Researcher: The target is a methyltransferase, or possibly one domain of it, from a Gemmatimonadota bacterium.

Its sequence: MKLPKSPSPSLSKPSFAESVRAWVQKIPPGRVASYGDIAALAGSPRAARGVGAVLNGLAPGSDVPWWRVVNRSGRLTIPAELGLRTLQRTLLEREGVSFRPNGEIELERHHWAGPAGRRELDVDGVAS

The starting minibinder, 63 residues long: SFVFTIFEIFLKLLRELLNSEGGDPEEIPNLLKAFKKFLKRNRKDFSDEEYEQFEKLREKFYN

Modelled complex:
Amino acid sequence: MKLPKSPSPSLSKPSFAESVRAWVQKIPPGRVASYGDIAALAGSPRAARGVGAVLNGLAPGSDVPWWRVVNRSGRLTIPAELGLRTLQRTLLEREGVSFRPNGEIELERHHWAGPAGRRELDVDGVAS
Amino acid sequence: SFVFTIFEIFLKLLRELLNSEGGDPEEIPNLLKAFKKFLKRNRKDFSDEEYEQFEKLREKFYN
Repeated sequence: MKLPKSPSPSLSKPSFAESVRAWVQKIPPGRVASYGDIAALAGSPRAARGVGAVLNGLAPGSDVPWWRVVNRSGRLTIPAELGLRTLQRTLLEREGVSFRPNGEIELERHHWAGPAGRRELDVDGVAS
Repeated sequence: SFVFTIFEIFLKLLRELLNSEGGDPEEIPNLLKAFKKFLKRNRKDFSDEEYEQFEKLREKFYN
């Protein structure tokens, strides 16, 4: 079985995986998006599990900020290997993300669902 | 793979903390503990050389 080699960059639409990586890259520090949010932004709103698969396949050394992707409740559900929750939480806390005592992120402060313009701080960021 | 992505993130974060001053004194021990657990859980995915990278980095925080 031979995997097709992607030729040159296409002028057509990016693949789902390319879109997922691009959208996750746009999540600002201190903000989080759900797997479903990224799936919707990437054009396949029902493909939240596909987002997880893309993030699980990131190359070593990737700078895609996978730790900013959480479930819809703001809970860290990264696979059950020891240490990964501590790492993800540490990375998020260093960006100023707040966790409630129940372990969920304060989504009213930290949720990001794309560059909707008016959702964050309209006065400053939206002056764009 | 994802396992090696996590390995690289742990290393990068700890190296950045090694070069910084101040900060939360519990952050480094907690992160080293998490990294050790991660490496032990995934031992079959790592060479002895990669495991030694962790040990050498850990020593820089305590020597």

Where does the binder sit?

Modeller: Two of its helices cover a largely hydrophobic patch that includes target Trp66, Ile78, Leu84, Leu87 and Leu91. Target Asn56 and the following loop form one edge, and Thr90 and Arg94 another. All structures here are computer models, and the effects on binding are predicted from them, not measured. Each variant is compared with its parent, the best design so far.

Researcher: What does Phe2Leu do, at the start of the first helix?

Modeller: It scores below the parent. Binder Phe2 rests against target Asn56 and Ile78 and makes a backbone hydrogen bond with Asn56. With leucine, the binder has no reliable placement. Leucine is still hydrophobic, so the ring's size and flat shape may matter.

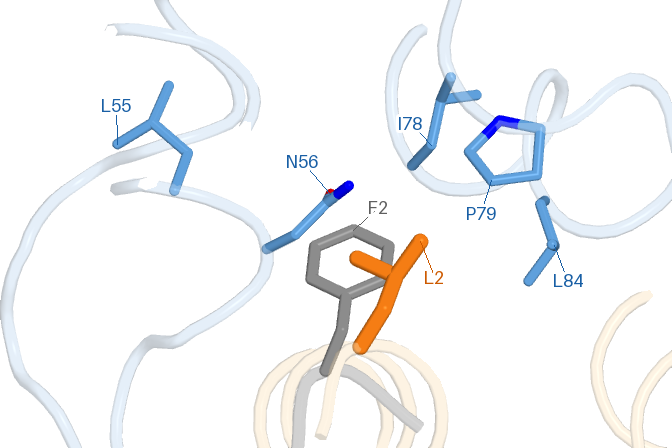
Phe2Leu near target Asn56, Ile78 and Leu84, with the old side chain gray, the new one orange and target residues blue. In every panel, a dashed line is a polar contact in that particular model; the discussion ignores those that don't recur across predictions.

Researcher: And Phe2His?

Modeller: Predicted binding is weaker, and the pose is uncertain. Histidine offers a ring, but a smaller, more polar one that probably suits target Ile78 less well. Phe2 stays.

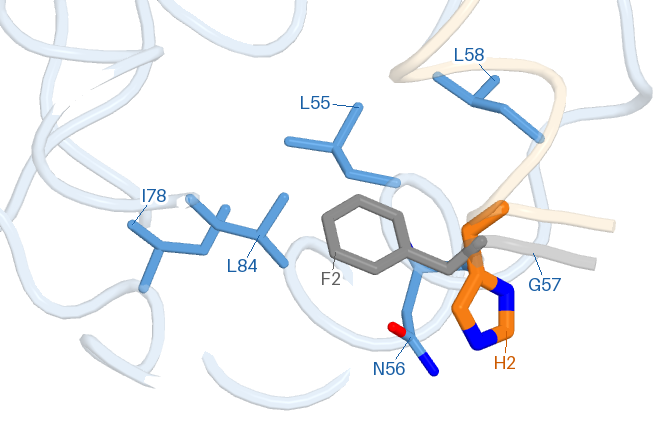
Phe2His beside target Asn56, Leu58 and Ile78.

Researcher: What about Ile9Ser/Phe10Gln, further along that helix?

Modeller: The pair scores below the parent. Both original residues touch target Leu87, and Ile9 also reaches Leu91. The variant cannot be placed confidently. Lost hydrophobic cover is a plausible cause, though neither swap can be blamed individually.

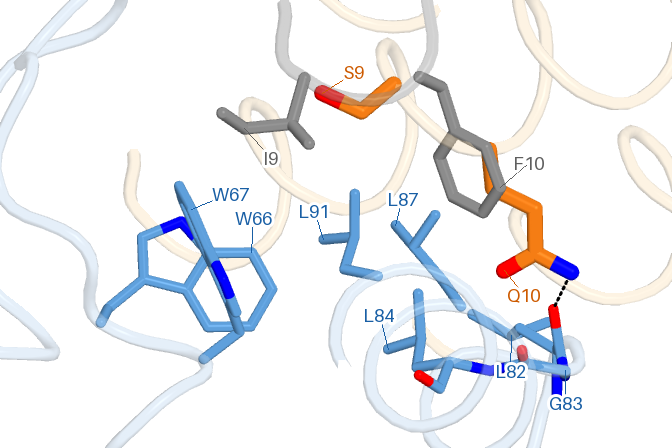
Ile9Ser/Phe10Gln with target Trp66, Leu87 and Leu91.

Researcher: How does Thr5Val fare?

Modeller: Predicted binding is much stronger, and this becomes the parent. In the first helix, Thr5 hydrogen-bonds to the backbone of target Leu58 and Ala59. Valine replaces the hydroxyl with a methyl and packs against those same loop residues, suggesting that nonpolar contact serves better here. Binder Glu8 also gains a hydrogen bond to the backbone of target Gly61, and binder Arg41 meets target Glu81.

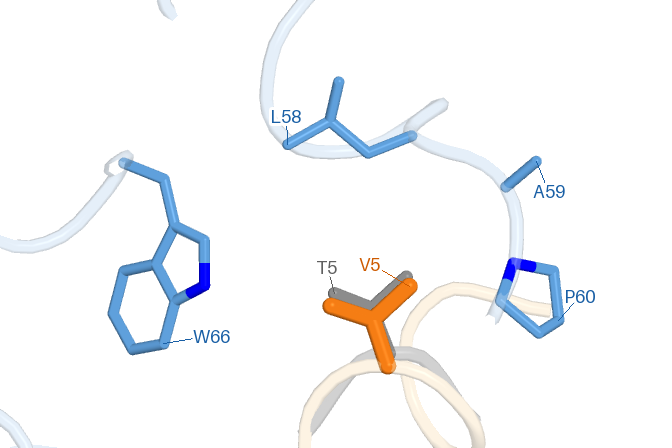
Thr5Val beside target Leu58, Ala59 and Pro60.

Researcher: What happens with Phe38Asn, in the second helix?

Modeller: It scores far below the parent. Phe38 lies against target Leu84, and with asparagine no dependable pose emerges. A short amide probably cannot replace that broad nonpolar face.

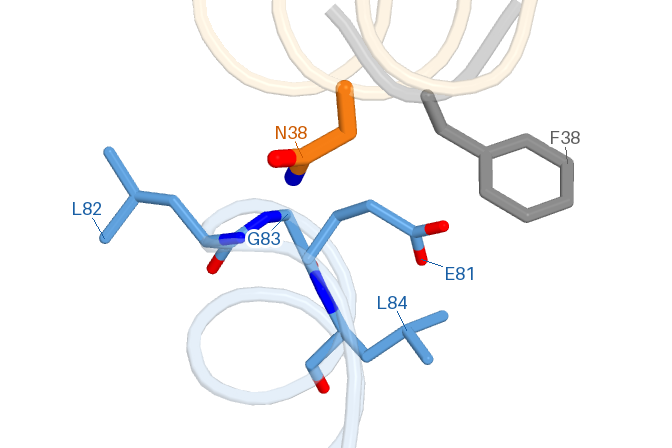
Phe38Asn laid onto the parent's pose, near target Gly83 and Leu84.

Researcher: And Leu17Met/Arg41Gln, one swap in each helix?

Modeller: This scores above the parent, so both carry forward. Met17 leans on target Arg94, as leucine does. Arg41 sits against target Glu81, whereas the shorter, neutral glutamine only grazes Glu81 and Leu82. These contacts don't explain the gain or show which swap supplies it.

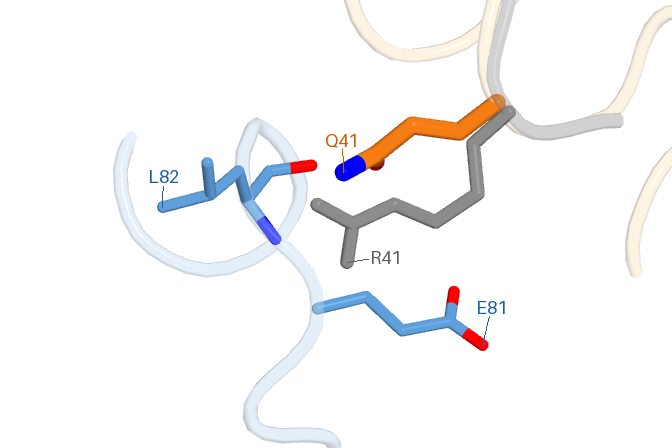
Arg41Gln next to target Glu81 and Leu82.

Researcher: What comes of Ile9Asn?

Modeller: Predicted binding is stronger, making this the new parent. Ile9 touches target Trp66, Trp67, Leu87 and Leu91. Asparagine keeps the Leu87 contact and hydrogen-bonds to Trp66, while binder Val5 loses touch with target Ala59. A well-placed hydrogen bond seems to outweigh the lost packing. The earlier serine may be too short to form it, but the accompanying Phe10Gln clouds that comparison.

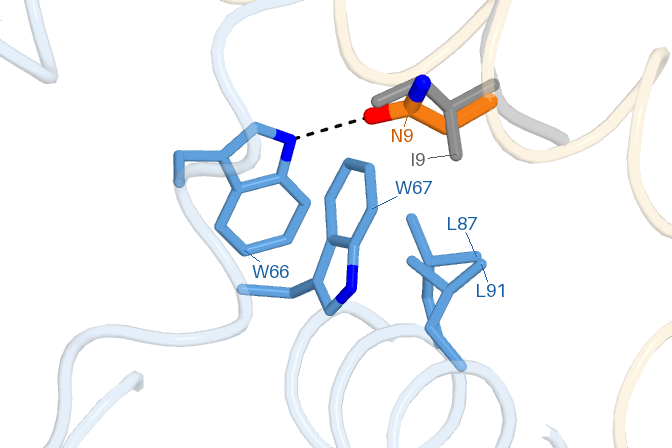
Ile9Asn among target Trp66, Trp67, Leu87 and Leu91.

Researcher: How about Ile6Ala/Gln41Gly?

Modeller: The variant scores above the parent, and both swaps are kept. In the first helix, Ile6 contacts target Trp66, Leu84 and Leu87, while alanine merely brushes the two leucines. Gln41, by now resting on target Leu82, gives way to a glycine that hardly reaches it.

Elsewhere, binder Phe2 picks up target Ile78 and Leu84, binder Leu31 picks up target Thr90, and binder Glu8 loses its bond to Gly61. Less bulk may let the neighbours settle closer, though neither swap can take sole credit.

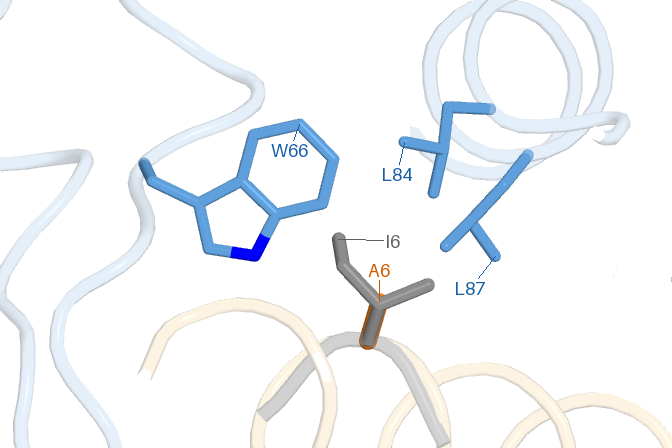
Ile6Ala facing target Trp66, Leu84 and Leu87.

Researcher: What does Phe2Asn/Ser20Gln give?

Modeller: Much weaker predicted binding, with no trustworthy pose. Phe2 now nestles among target Asn56, Trp66, Ile78 and Leu84, while Ser20, in a binder loop, only skims target Arg94. Losing the ring is the likelier cause, but the swaps come together.

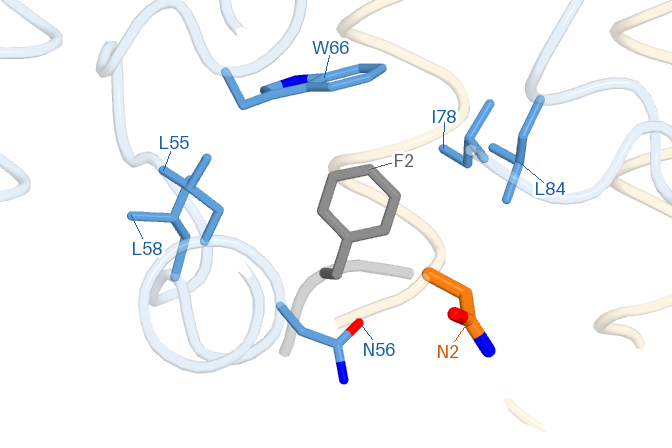
Phe2Asn laid onto the parent's pose, among target Asn56, Trp66, Ile78 and Leu84.

Researcher: And Ser1Leu/Glu27Tyr?

Modeller: That scores far below the parent. Ser1, at the binder's tip, scarcely meets target Leu58 and Pro60. Glu27, in the second helix, lies against target Thr90 and Arg94 and forms a salt bridge with the arginine. The variant's placement is unresolved, but neutral tyrosine cannot make that bridge, which may contribute.

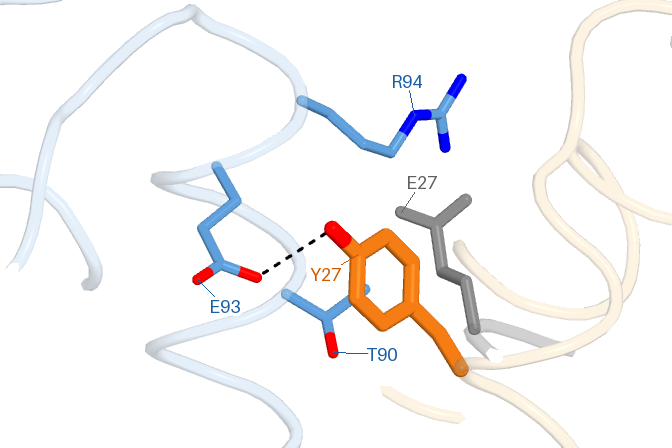
Glu27Tyr near target Thr90, Glu93 and Arg94.

Researcher: How does Asn30Asp/Phe38Asn compare?

Modeller: Predicted binding is far weaker, and the model finds no convincing pose. Asn30, also in the second helix, has only a glancing contact with target Thr86. Phe38Asn removes the ring from target Leu84 and is costly alone in an earlier parent, so it could account for the drop.

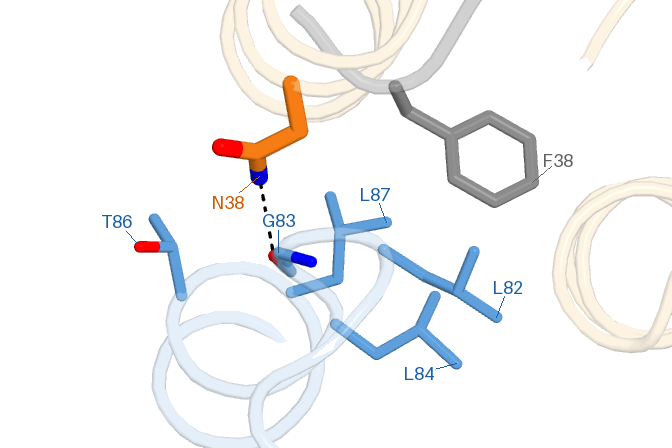
Phe38Asn with target Gly83, Leu84 and Leu87.

Researcher: What about Glu27Thr?

Modeller: It scores far below the parent and has no reliable pose. Threonine is shorter than glutamate and uncharged. This single swap suggests that the reach to target Thr90 and the charge pairing with Arg94 matter.

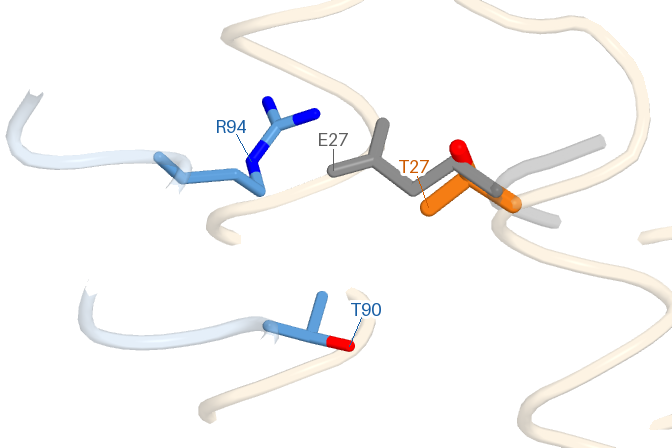
Glu27Thr laid onto the parent's pose, beside target Thr90 and Arg94.

Researcher: What is the effect of Leu13Met/Leu31Asn?

Modeller: Predicted binding becomes much weaker. From the first helix, Leu13 contacts target Thr90, Leu91 and Arg94; from the second, Leu31 covers target Leu87 and Thr90. The variant's position is uncertain. Methionine is more flexible and asparagine is polar, so either could loosen the hold on this target helix.

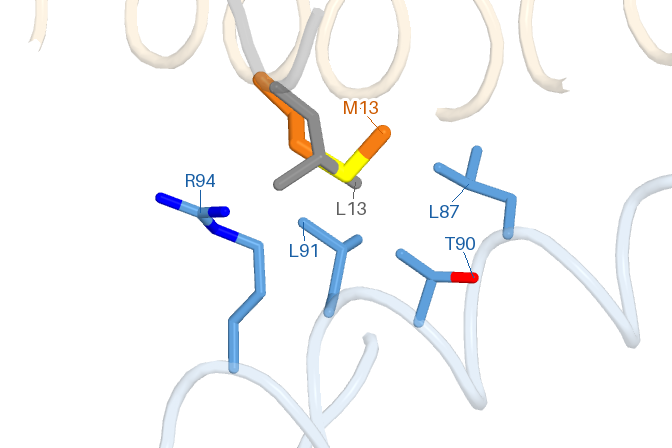
Leu13Met alongside target Thr90, Leu91 and Arg94.

Researcher: And Leu13Gln/Glu27Asp?

Modeller: This pair scores far below the parent, without a credible pose. Glutamine would bring an amide next to target Leu91. Aspartate keeps the negative charge but is one carbon shorter, perhaps too short for target Arg94. Their effects can't be separated.

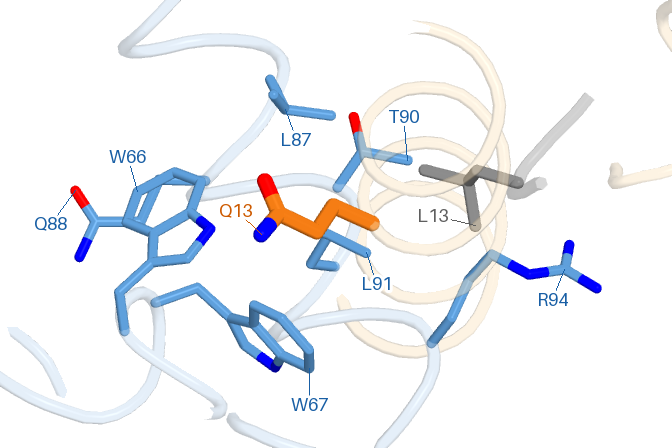
Leu13Gln laid onto the parent's pose, near target Thr90, Leu91 and Arg94.

Researcher: How does Ala34Leu/Phe38Ile do, in the second helix?

Modeller: Its predicted binding is much weaker. Leu34 keeps alanine's contacts with target Gly83 and Thr86 and adds Leu87. Ile38 keeps target Leu84 and adds Gly83 and Leu87.

Elsewhere, binder Ala6 gains target Trp66, and binder Glu8 gains Pro60 and a hydrogen bond to the Gly61 backbone. However, binder Asn9 leaves target Leu87, and binder Leu13 and Glu27 both leave Thr90. The reshaped side chains may tilt the binder away from that helix, so new contacts need not mean a better fit.

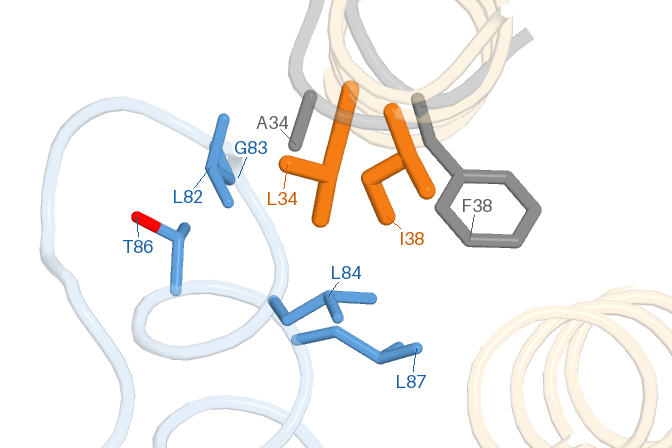
Ala34Leu/Phe38Ile with target Gly83, Leu84, Thr86 and Leu87.

Researcher: What does Phe38Arg do?

Modeller: It scores far below the parent and cannot be placed with confidence. Arginine is large, but its flexible, charged side chain is probably a poor substitute for a ring against target Leu84.

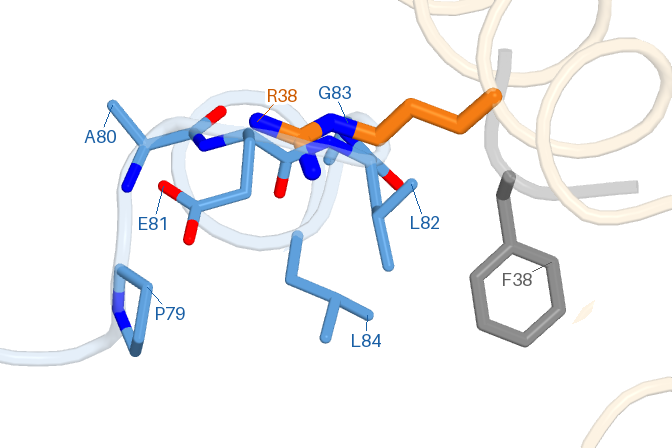
Phe38Arg laid onto the parent's pose, near target Glu81, Leu82 and Leu84.

Researcher: And Phe2Ser?

Modeller: Predicted binding is far weaker, with no settled pose. A small polar serine would presumably leave unfilled the space between target Trp66, Ile78 and Leu84.

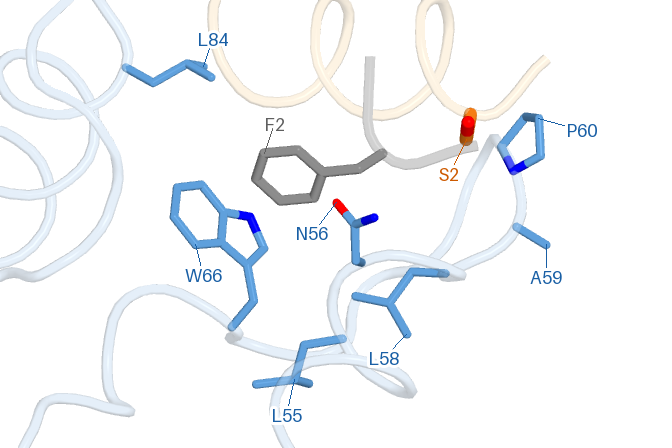
Phe2Ser laid onto the parent's pose, near target Asn56, Trp66 and Leu84.

Researcher: What about Phe2Asn/Phe10Tyr?

Modeller: The variant scores far below the parent. Asn2 makes a backbone hydrogen bond with target Asn56 but loses all of the ring's packing. Tyr10 keeps phenylalanine's contact with target Leu87 and adds a hydrogen bond to the backbone of Gly83. The new bonds apparently don't repay the lost packing, though tyrosine's own effect is unknown.

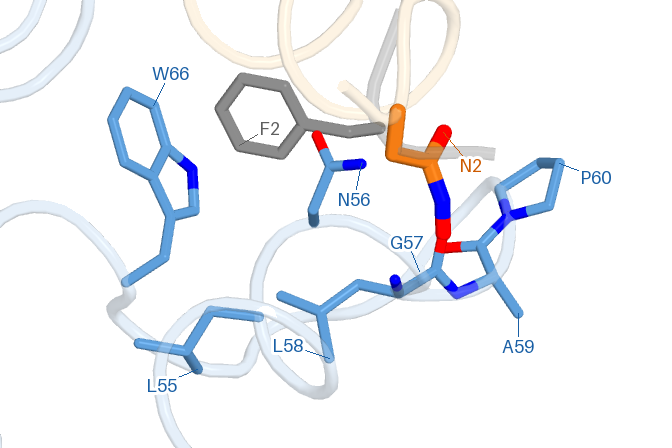
Phe2Asn beside target Asn56, Leu58 and Trp66.

Researcher: Which design is best overall?

Modeller: The one carrying Thr5Val/Ile6Ala/Ile9Asn/Leu17Met/Arg41Gly. It scores far above the start, and its interface is predicted with confidence.

Its sequence: SFVFVAFENFLKLLREMLNSEGGDPEEIPNLLKAFKKFLKGNRKDFSDEEYEQFEKLREKFYN

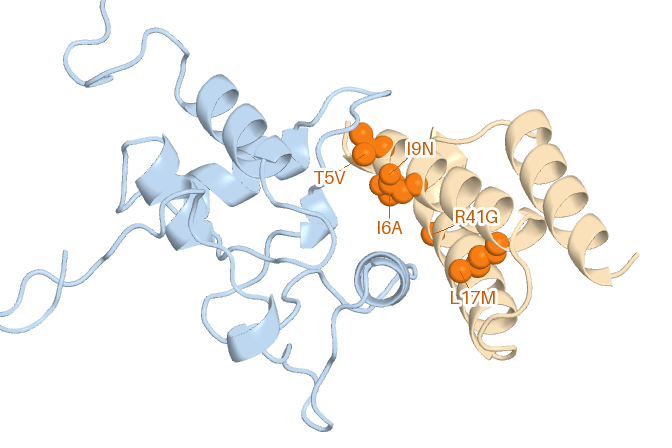
The final complex, with the target pale blue, the binder pale orange and side chains that differ from the start as orange spheres.

Researcher: So what does this target want from a binder?

Modeller: The predictions favor phenylalanine at binder position 2, among target Trp66, Ile78 and Leu84, and at 38, against Leu84. They favor glutamate at 27 to pair with target Arg94, a small nonpolar valine at 5 against target Leu58, and asparagine at 9 to hydrogen-bond with target Trp66.

The remaining preferences rest on paired swaps and are less certain. Binder Phe10, Leu13 and Leu31 provide hydrophobic cover along the target helix from Leu87 to Arg94, with Met17 beside Arg94, while positions 6, 34 and 41 stay small.

The predictions argue against replacing either anchoring phenylalanine with something smaller or polar, or giving up the long acidic side chain at 27. Extra bulk at 34 also deserves caution. New hydrogen bonds and contacts appear to help only while those anchors stay in place.